The target was a flavin reductase like domain-containing protein from Eubacteriales.

Target sequence: MKEINAEELKGNLIEMINKKWALVTAGDHEKANTMTVSWGSFGEFWSKPVITIYIRPQRYTKQFIDEQKEFSVCMLPEEYRKALTYCGRTSGKDVADKFAGAGLTLDFCGDVPVIKEAGITLICRKMCEGDIDPATFADPEEGAKVYPDKDYHRYYIAEIEKVLVPDEY

Starting binder: GIPLLGEIKTAENMVLLLENPEYVFERDPDMSVSDFKEKLKRRLAEYPLAEEMAAMVDKMTVENVGPEAEKLAKFIKENLQ

All structures and changes in binding described here were computed, not measured.

## Trial 1: Positions 25, 31 and 42

The starting binder, the first reference, received Phe25Leu, Met31Ile and Arg42Glu. Phe25 in helix 2 had rested against target Arg89, loop residue Met31 had grazed target Arg59, Gly88 and Arg89, and Arg42 in helix 3 had formed a salt bridge with target Asp149. Predicted affinity fell sharply, and the binder could not be placed reliably. An acid facing Asp149 was a plausible cause, although the substitutions could not be separated.

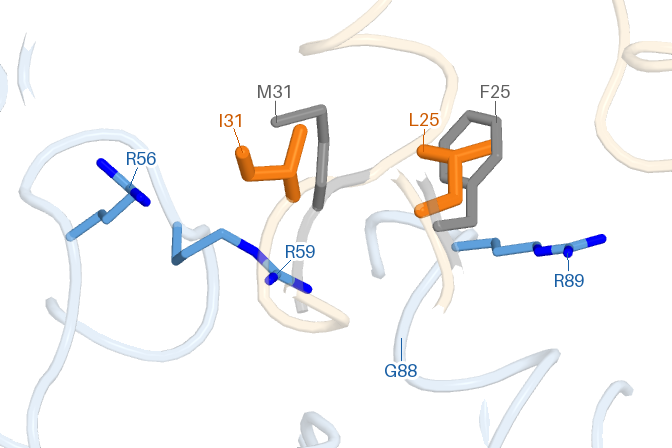
Met31Ile and Phe25Leu near target Arg59 and Arg89, with old side chains gray, new ones orange and target residues blue. Throughout, dashed lines are the polar contacts of just the one model drawn; some don't hold up in repeat predictions, and the text doesn't count them.

## Trial 2: Positions 26, 39 and 42

Arg42Glu came next with Glu26Trp and Lys39Tyr. Glu26 in helix 2 had brushed target Trp21, while Lys39 in helix 3 had touched target Asp149 and paired with Asp151. The combination was predicted to impair binding severely and gave no trustworthy complex. Removing two positive charges opposite an acidic loop probably contributed.

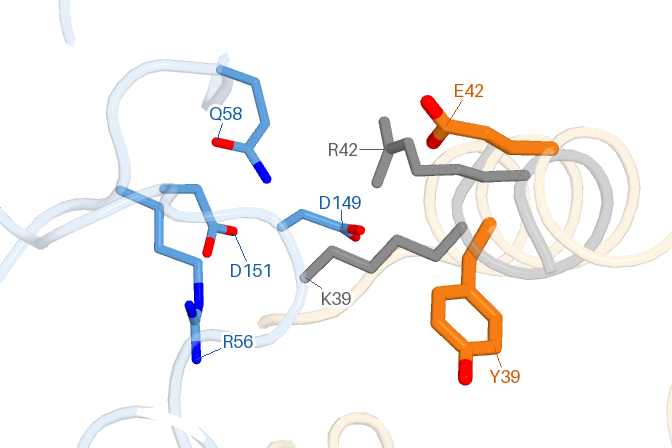
Lys39Tyr and Arg42Glu beside target Asp149 and Asp151.

## Trial 3: Positions 25, 34 and 35

Phe25Asp replaced the ring lying against target Arg89, while Ser34His and Asp35Trp altered helix 3. Ser34 had lightly touched target Lys93 and Asp94, and Asp35 had hydrogen-bonded to target Gln58 and paired with Arg59. Predicted affinity dropped steeply, leaving the binding mode uncertain. Lost aromatic packing, or a bulky indole replacing a salt bridge, may have been responsible.

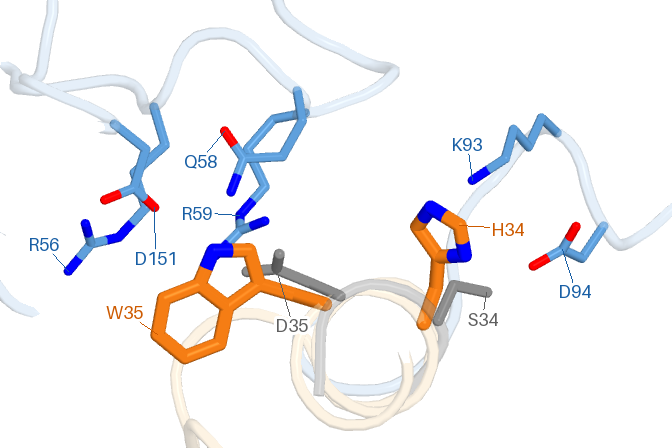
Asp35Trp and Ser34His, overlaid on the reference pose, near target Gln58, Arg59, Lys93 and Asp94.

## Trial 4: Position 28

Asp28Glu lengthened an acidic loop residue that had formed a salt bridge with target Arg56. Predicted affinity rose, and the variant became the reference. Glu28 kept that bridge, added one to target Arg59 and lay against Trp39. The extra methylene apparently let the same charge reach both arginines while offering more surface to the indole.

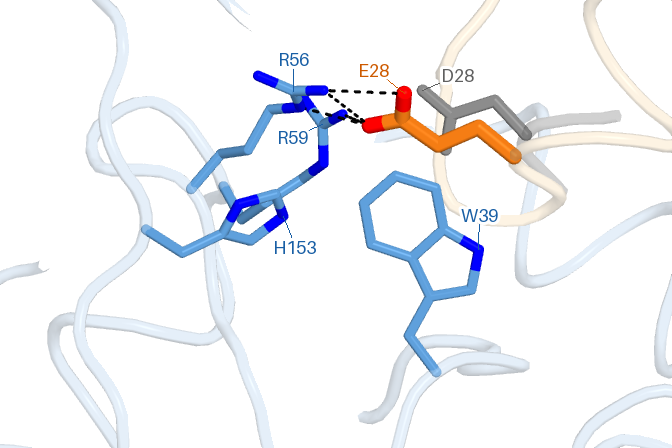
Asp28Glu among target Trp39, Arg56 and Arg59.

## Trial 5: Positions 4, 39 and 79

Leu4Arg, Lys39Ser and Asn79Arg were made together. Lys39 had bridged to target Asp149 and Asp151, whereas Leu4 in a loop and Asn79 in helix 5 had no stable target contact. The set was predicted to improve binding, and all three were carried forward. Ser39 hydrogen-bonded to Asp149, Arg4 grazed target Val146, and Arg79 found no lasting partner. Binder Asp35 lost its hydrogen bond to target Gln58 but no longer sat close to Asp151, so reduced repulsion may have helped. No single substitution could be credited.

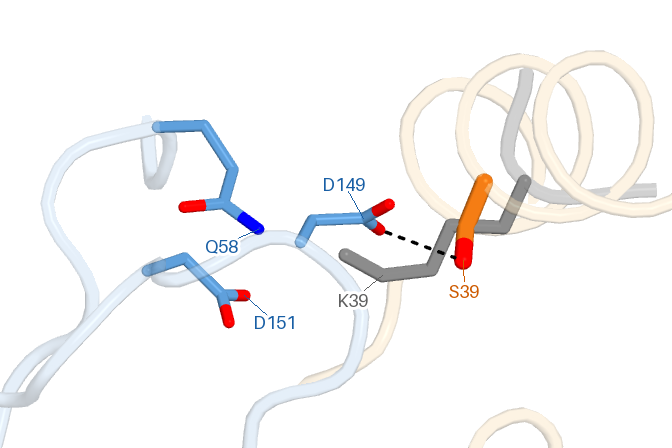
Lys39Ser near target Gln58, Asp149 and Asp151.

## Trial 6: Position 30

Asp30Asn neutralized a loop residue that had touched target Met35 and held Arg59 through a salt bridge and a backbone hydrogen bond. Predicted affinity was essentially unchanged, so the reference kept Asp30. Asn30 exchanged the salt bridge for hydrogen bonds to Arg59 and the backbone of target Thr36, which seemed to compensate for the missing charge.

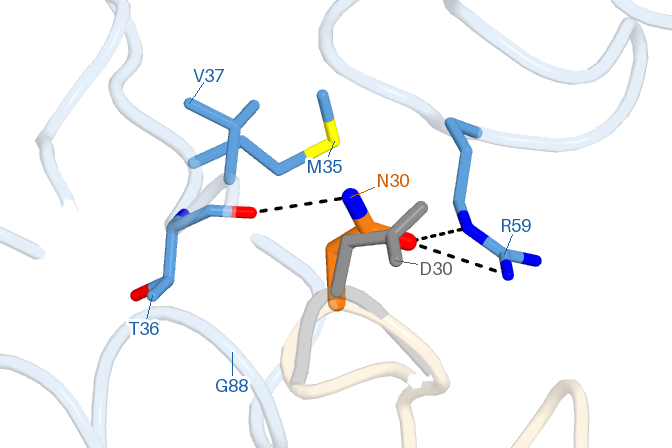
Asp30Asn beside target Met35, Thr36 and Arg59.

## Trial 7: Positions 4, 28 and 79

Arg4Tyr accompanied two reversions, Glu28Asp and Arg79Asn. Arg4 had just reached target Val146, Glu28 had engaged target Trp39, Arg56 and Arg59, and Arg79 had made no consistent contact. A large fall in predicted affinity followed. Asp28 retained only the Arg56 bridge, and neither Tyr4 nor Asn79 held the target. Shortening residue 28 probably hurt, consistent with trial 4, but the other substitutions may have added to the loss.

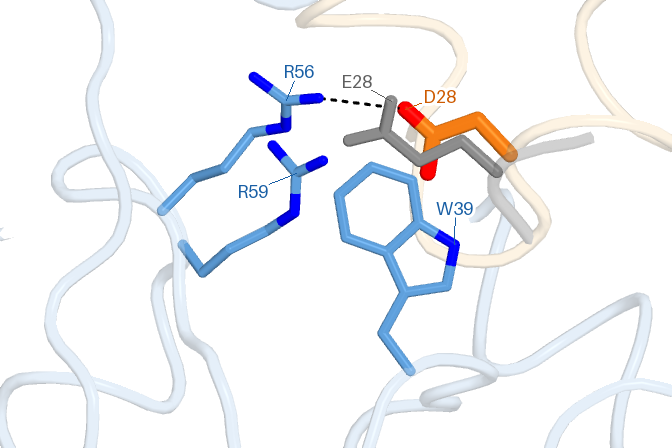
Glu28Asp with target Trp39, Arg56 and Arg59.

## Trial 8: Positions 29, 34 and 42

This trial combined Pro29Met, Ser34Asp and Arg42Lys. Loop residue Pro29 had nestled against target Trp21, Thr36 and Ser38, Ser34 had hydrogen-bonded to target Lys93, and Arg42 had paired with target Asp149. Binding was predicted to suffer badly. Met29 reached target Thr85 and Gly88, but Asp34 approached the like charge of target Asp94, and Lys42 scarcely met Asp149. Binder Glu28 and Asp30 also lost their salt bridges to target Arg59, so poorer electrostatics likely outweighed the new packing.

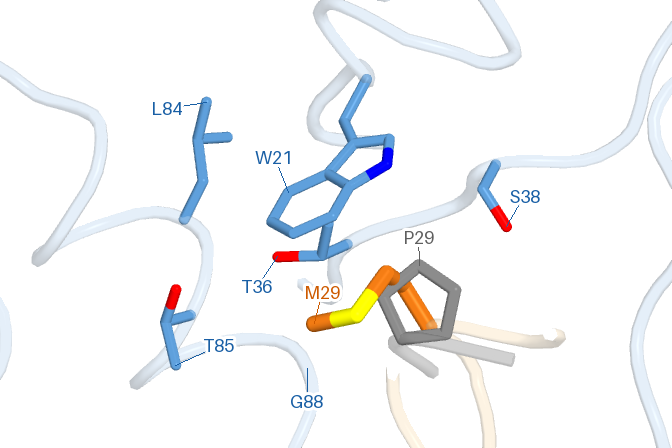
Pro29Met among target Trp21, Thr36, Ser38, Thr85 and Gly88.

## Trial 9: Positions 30 and 33

Asp30Ile and Val33Ile changed the aspartate beside target Met35 and Arg59, and a helix 3 valine whose backbone had hydrogen-bonded to that of target Arg89. Predicted affinity fell far below that of the reference, and no dependable pose emerged. Unlike asparagine, isoleucine at position 30 offered no polar group for Arg59, a possible explanation that did not exclude harm from Val33Ile.

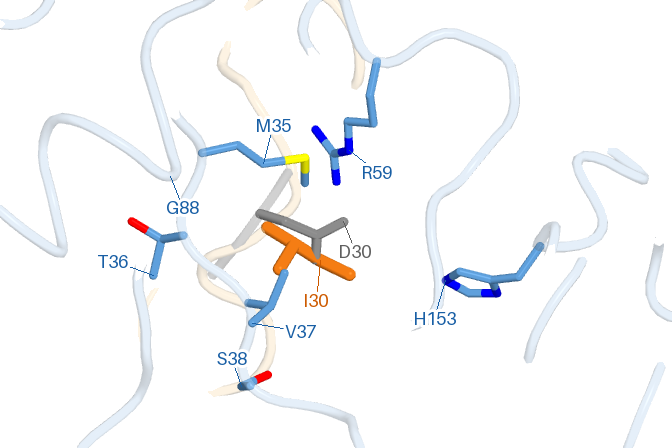
Asp30Ile near target Met35, Thr36 and Arg59.

## Trial 10: Positions 39 and 62

Ser39Asn was paired with Val62Met. Ser39 had hydrogen-bonded to target Asp149, and loop residue Val62 had leaned on target Arg89 and Thr90. The pair was predicted to impair binding greatly. Asn39 made only glancing contact with Asp149, while Met62 lay against target Tyr86 and Arg89. The lost hydrogen bond may have mattered, but these modest shifts did not explain so large a fall.

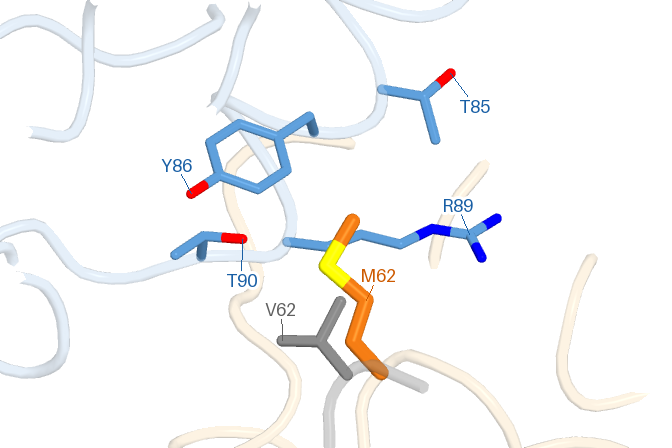
Val62Met beside target Tyr86, Arg89 and Thr90.

## Trial 11: Positions 7, 30 and 43

Glu7Arg, Asp30Tyr and Arg43Val each replaced a charged residue. Glu7, in a loop, had touched target Lys145, Asp30 had paired with target Arg59, and Arg43 in helix 3 with target Asp149. Predicted affinity plunged, and the binder's placement became unreliable. Plausible causes included a positive charge beside Lys145, crowding at position 30 and the removal of salt bridges.

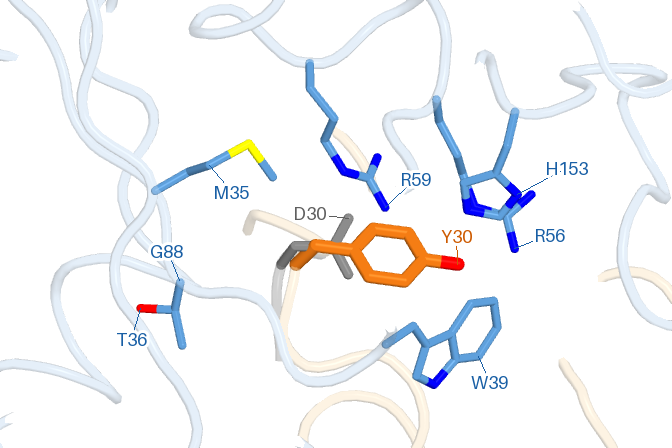
Asp30Tyr, superimposed on the reference pose, near target Met35, Thr36 and Arg59.

## Trial 12: Position 29

Pro29Thr alone replaced the proline lying against target Trp21, Thr36 and Ser38. It was predicted to improve binding and entered the reference. Thr29 preserved that packing while hydrogen-bonding to the Ser38 side chain and the backbone of Thr36 and Ser38. Binder Asp30 also gained a main-chain hydrogen bond with Thr36. Threonine seemed compact enough for the site and, unlike proline, could donate hydrogen bonds to its polar groups.

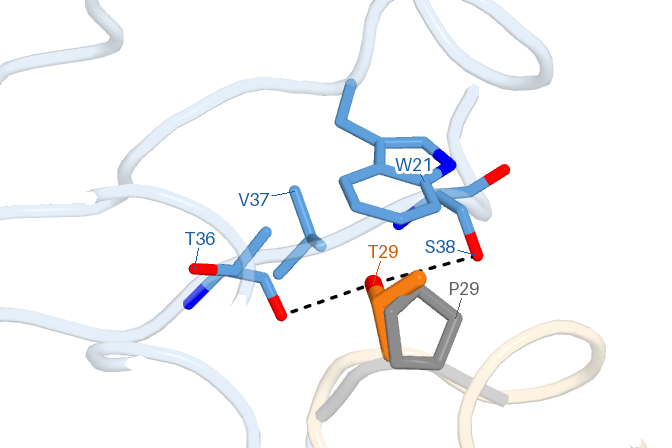
Pro29Thr against target Trp21, Thr36, Val37 and Ser38.

## Trial 13: Positions 27, 28 and 43

Next came Arg27Leu, Glu28Asn and Arg43Lys. Arg27 in helix 2 had made a backbone hydrogen bond to target Trp39, Glu28 had bridged target Arg56 and Arg59, and Arg43 had touched target Pro148 and paired with Asp149. Predicted affinity fell heavily, with no convincing model of the complex. Removing the charge between two arginines was a likely contributor, though it was not tested alone.

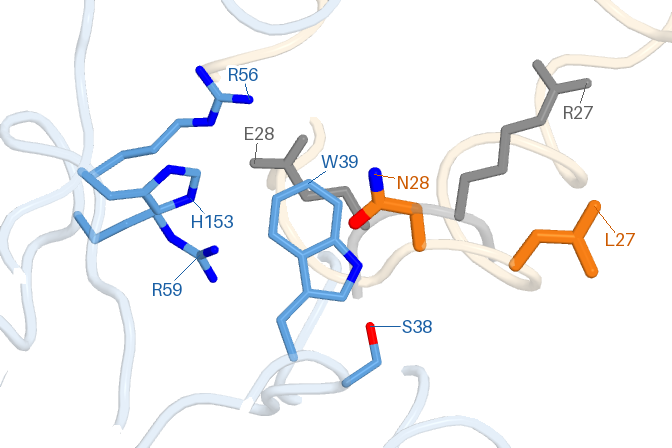
Glu28Asn and Arg27Leu near target Trp39, Arg56 and Arg59.

## Trial 14: Positions 22 and 26

Glu22Asp and Glu26Asp shortened two acids in helix 2. Glu22 had paired with target Arg89, while Glu26 had no persistent contact in this reference. Predicted affinity rose, and both substitutions were kept. Both aspartates formed salt bridges with Arg89, and Asp26 also rested against target Trp21. Farther away, binder Arg4 settled against target Val146, and binder Glu7 paired with target Lys145. The shorter acids may have fitted better around Arg89, although their separate contributions were unresolved.

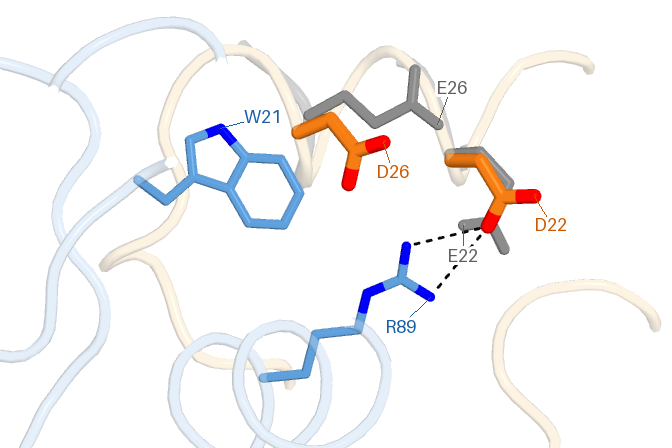
Glu26Asp and Glu22Asp with target Trp21 and Arg89.

## Trial 15: Position 29

Thr29Pro restored proline where threonine had hydrogen-bonded along target Thr36, Val37 and Ser38. The reversion was predicted to impair binding, so Thr29 stayed. Proline still fitted against target Trp21, Thr36 and Ser38 but made none of those hydrogen bonds, supporting the inference that they underlay threonine's advantage.

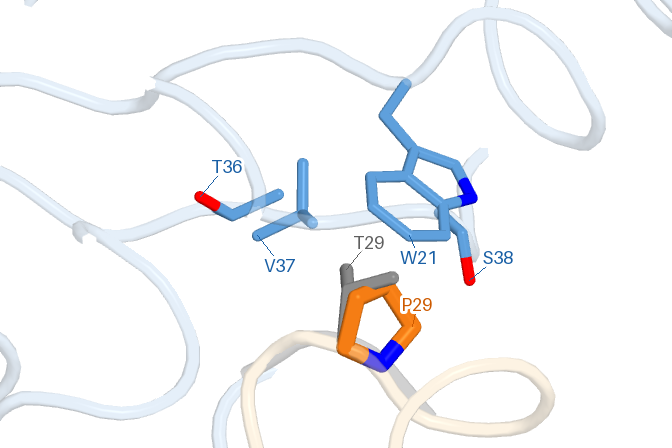
Thr29Pro beside target Trp21, Thr36, Val37 and Ser38.

## The resulting binder and the target's preferences

The best design was that of trial 14, with a predicted affinity far above the starting binder's and a confidently modelled interface. It carried Leu4Arg, Glu22Asp, Glu26Asp, Asp28Glu, Pro29Thr, Lys39Ser and Asn79Arg.

Final binder: GIPRLGEIKTAENMVLLLENPDYVFDRETDMSVSDFKESLKRRLAEYPLAEEMAAMVDKMTVENVGPEAEKLAKFIKERLQ

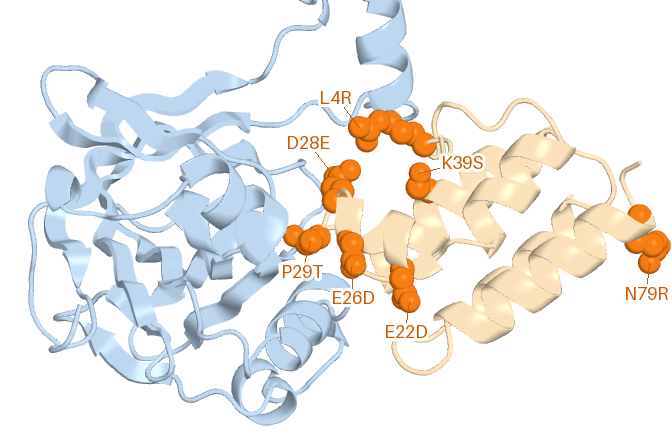
The final complex, with the target pale blue, the binder pale orange and side chains that differ from the start as orange spheres.

The predictions favored a compact, polar binder loop at positions 28 to 30, where single substitutions gave the clearest evidence. Position 28 preferred glutamate, long enough to reach target Arg56 and Arg59. Position 29 preferred threonine, which hydrogen-bonded along target Thr36 to Ser38, and position 30 accepted aspartate or asparagine.

Elsewhere the evidence came from combined substitutions and was less certain. The favored binder surrounded target Arg89 with Asp22 and Asp26, packing from Phe25 and Val62, and a backbone hydrogen bond from Val33. It offered Asp35 to target Arg59, Ser34 to target Lys93 and Asp94, and Ser39, Arg42 and Arg43 to target Asp149.

The predictions argued against aspartate at binder position 28 and proline at 29. They also disfavored combinations that neutralized position 28, put a bulky or hydrophobic side chain at 30, removed Phe25, Arg42 or Arg43, or placed acids at 34 or 42, opposite the target's own aspartates.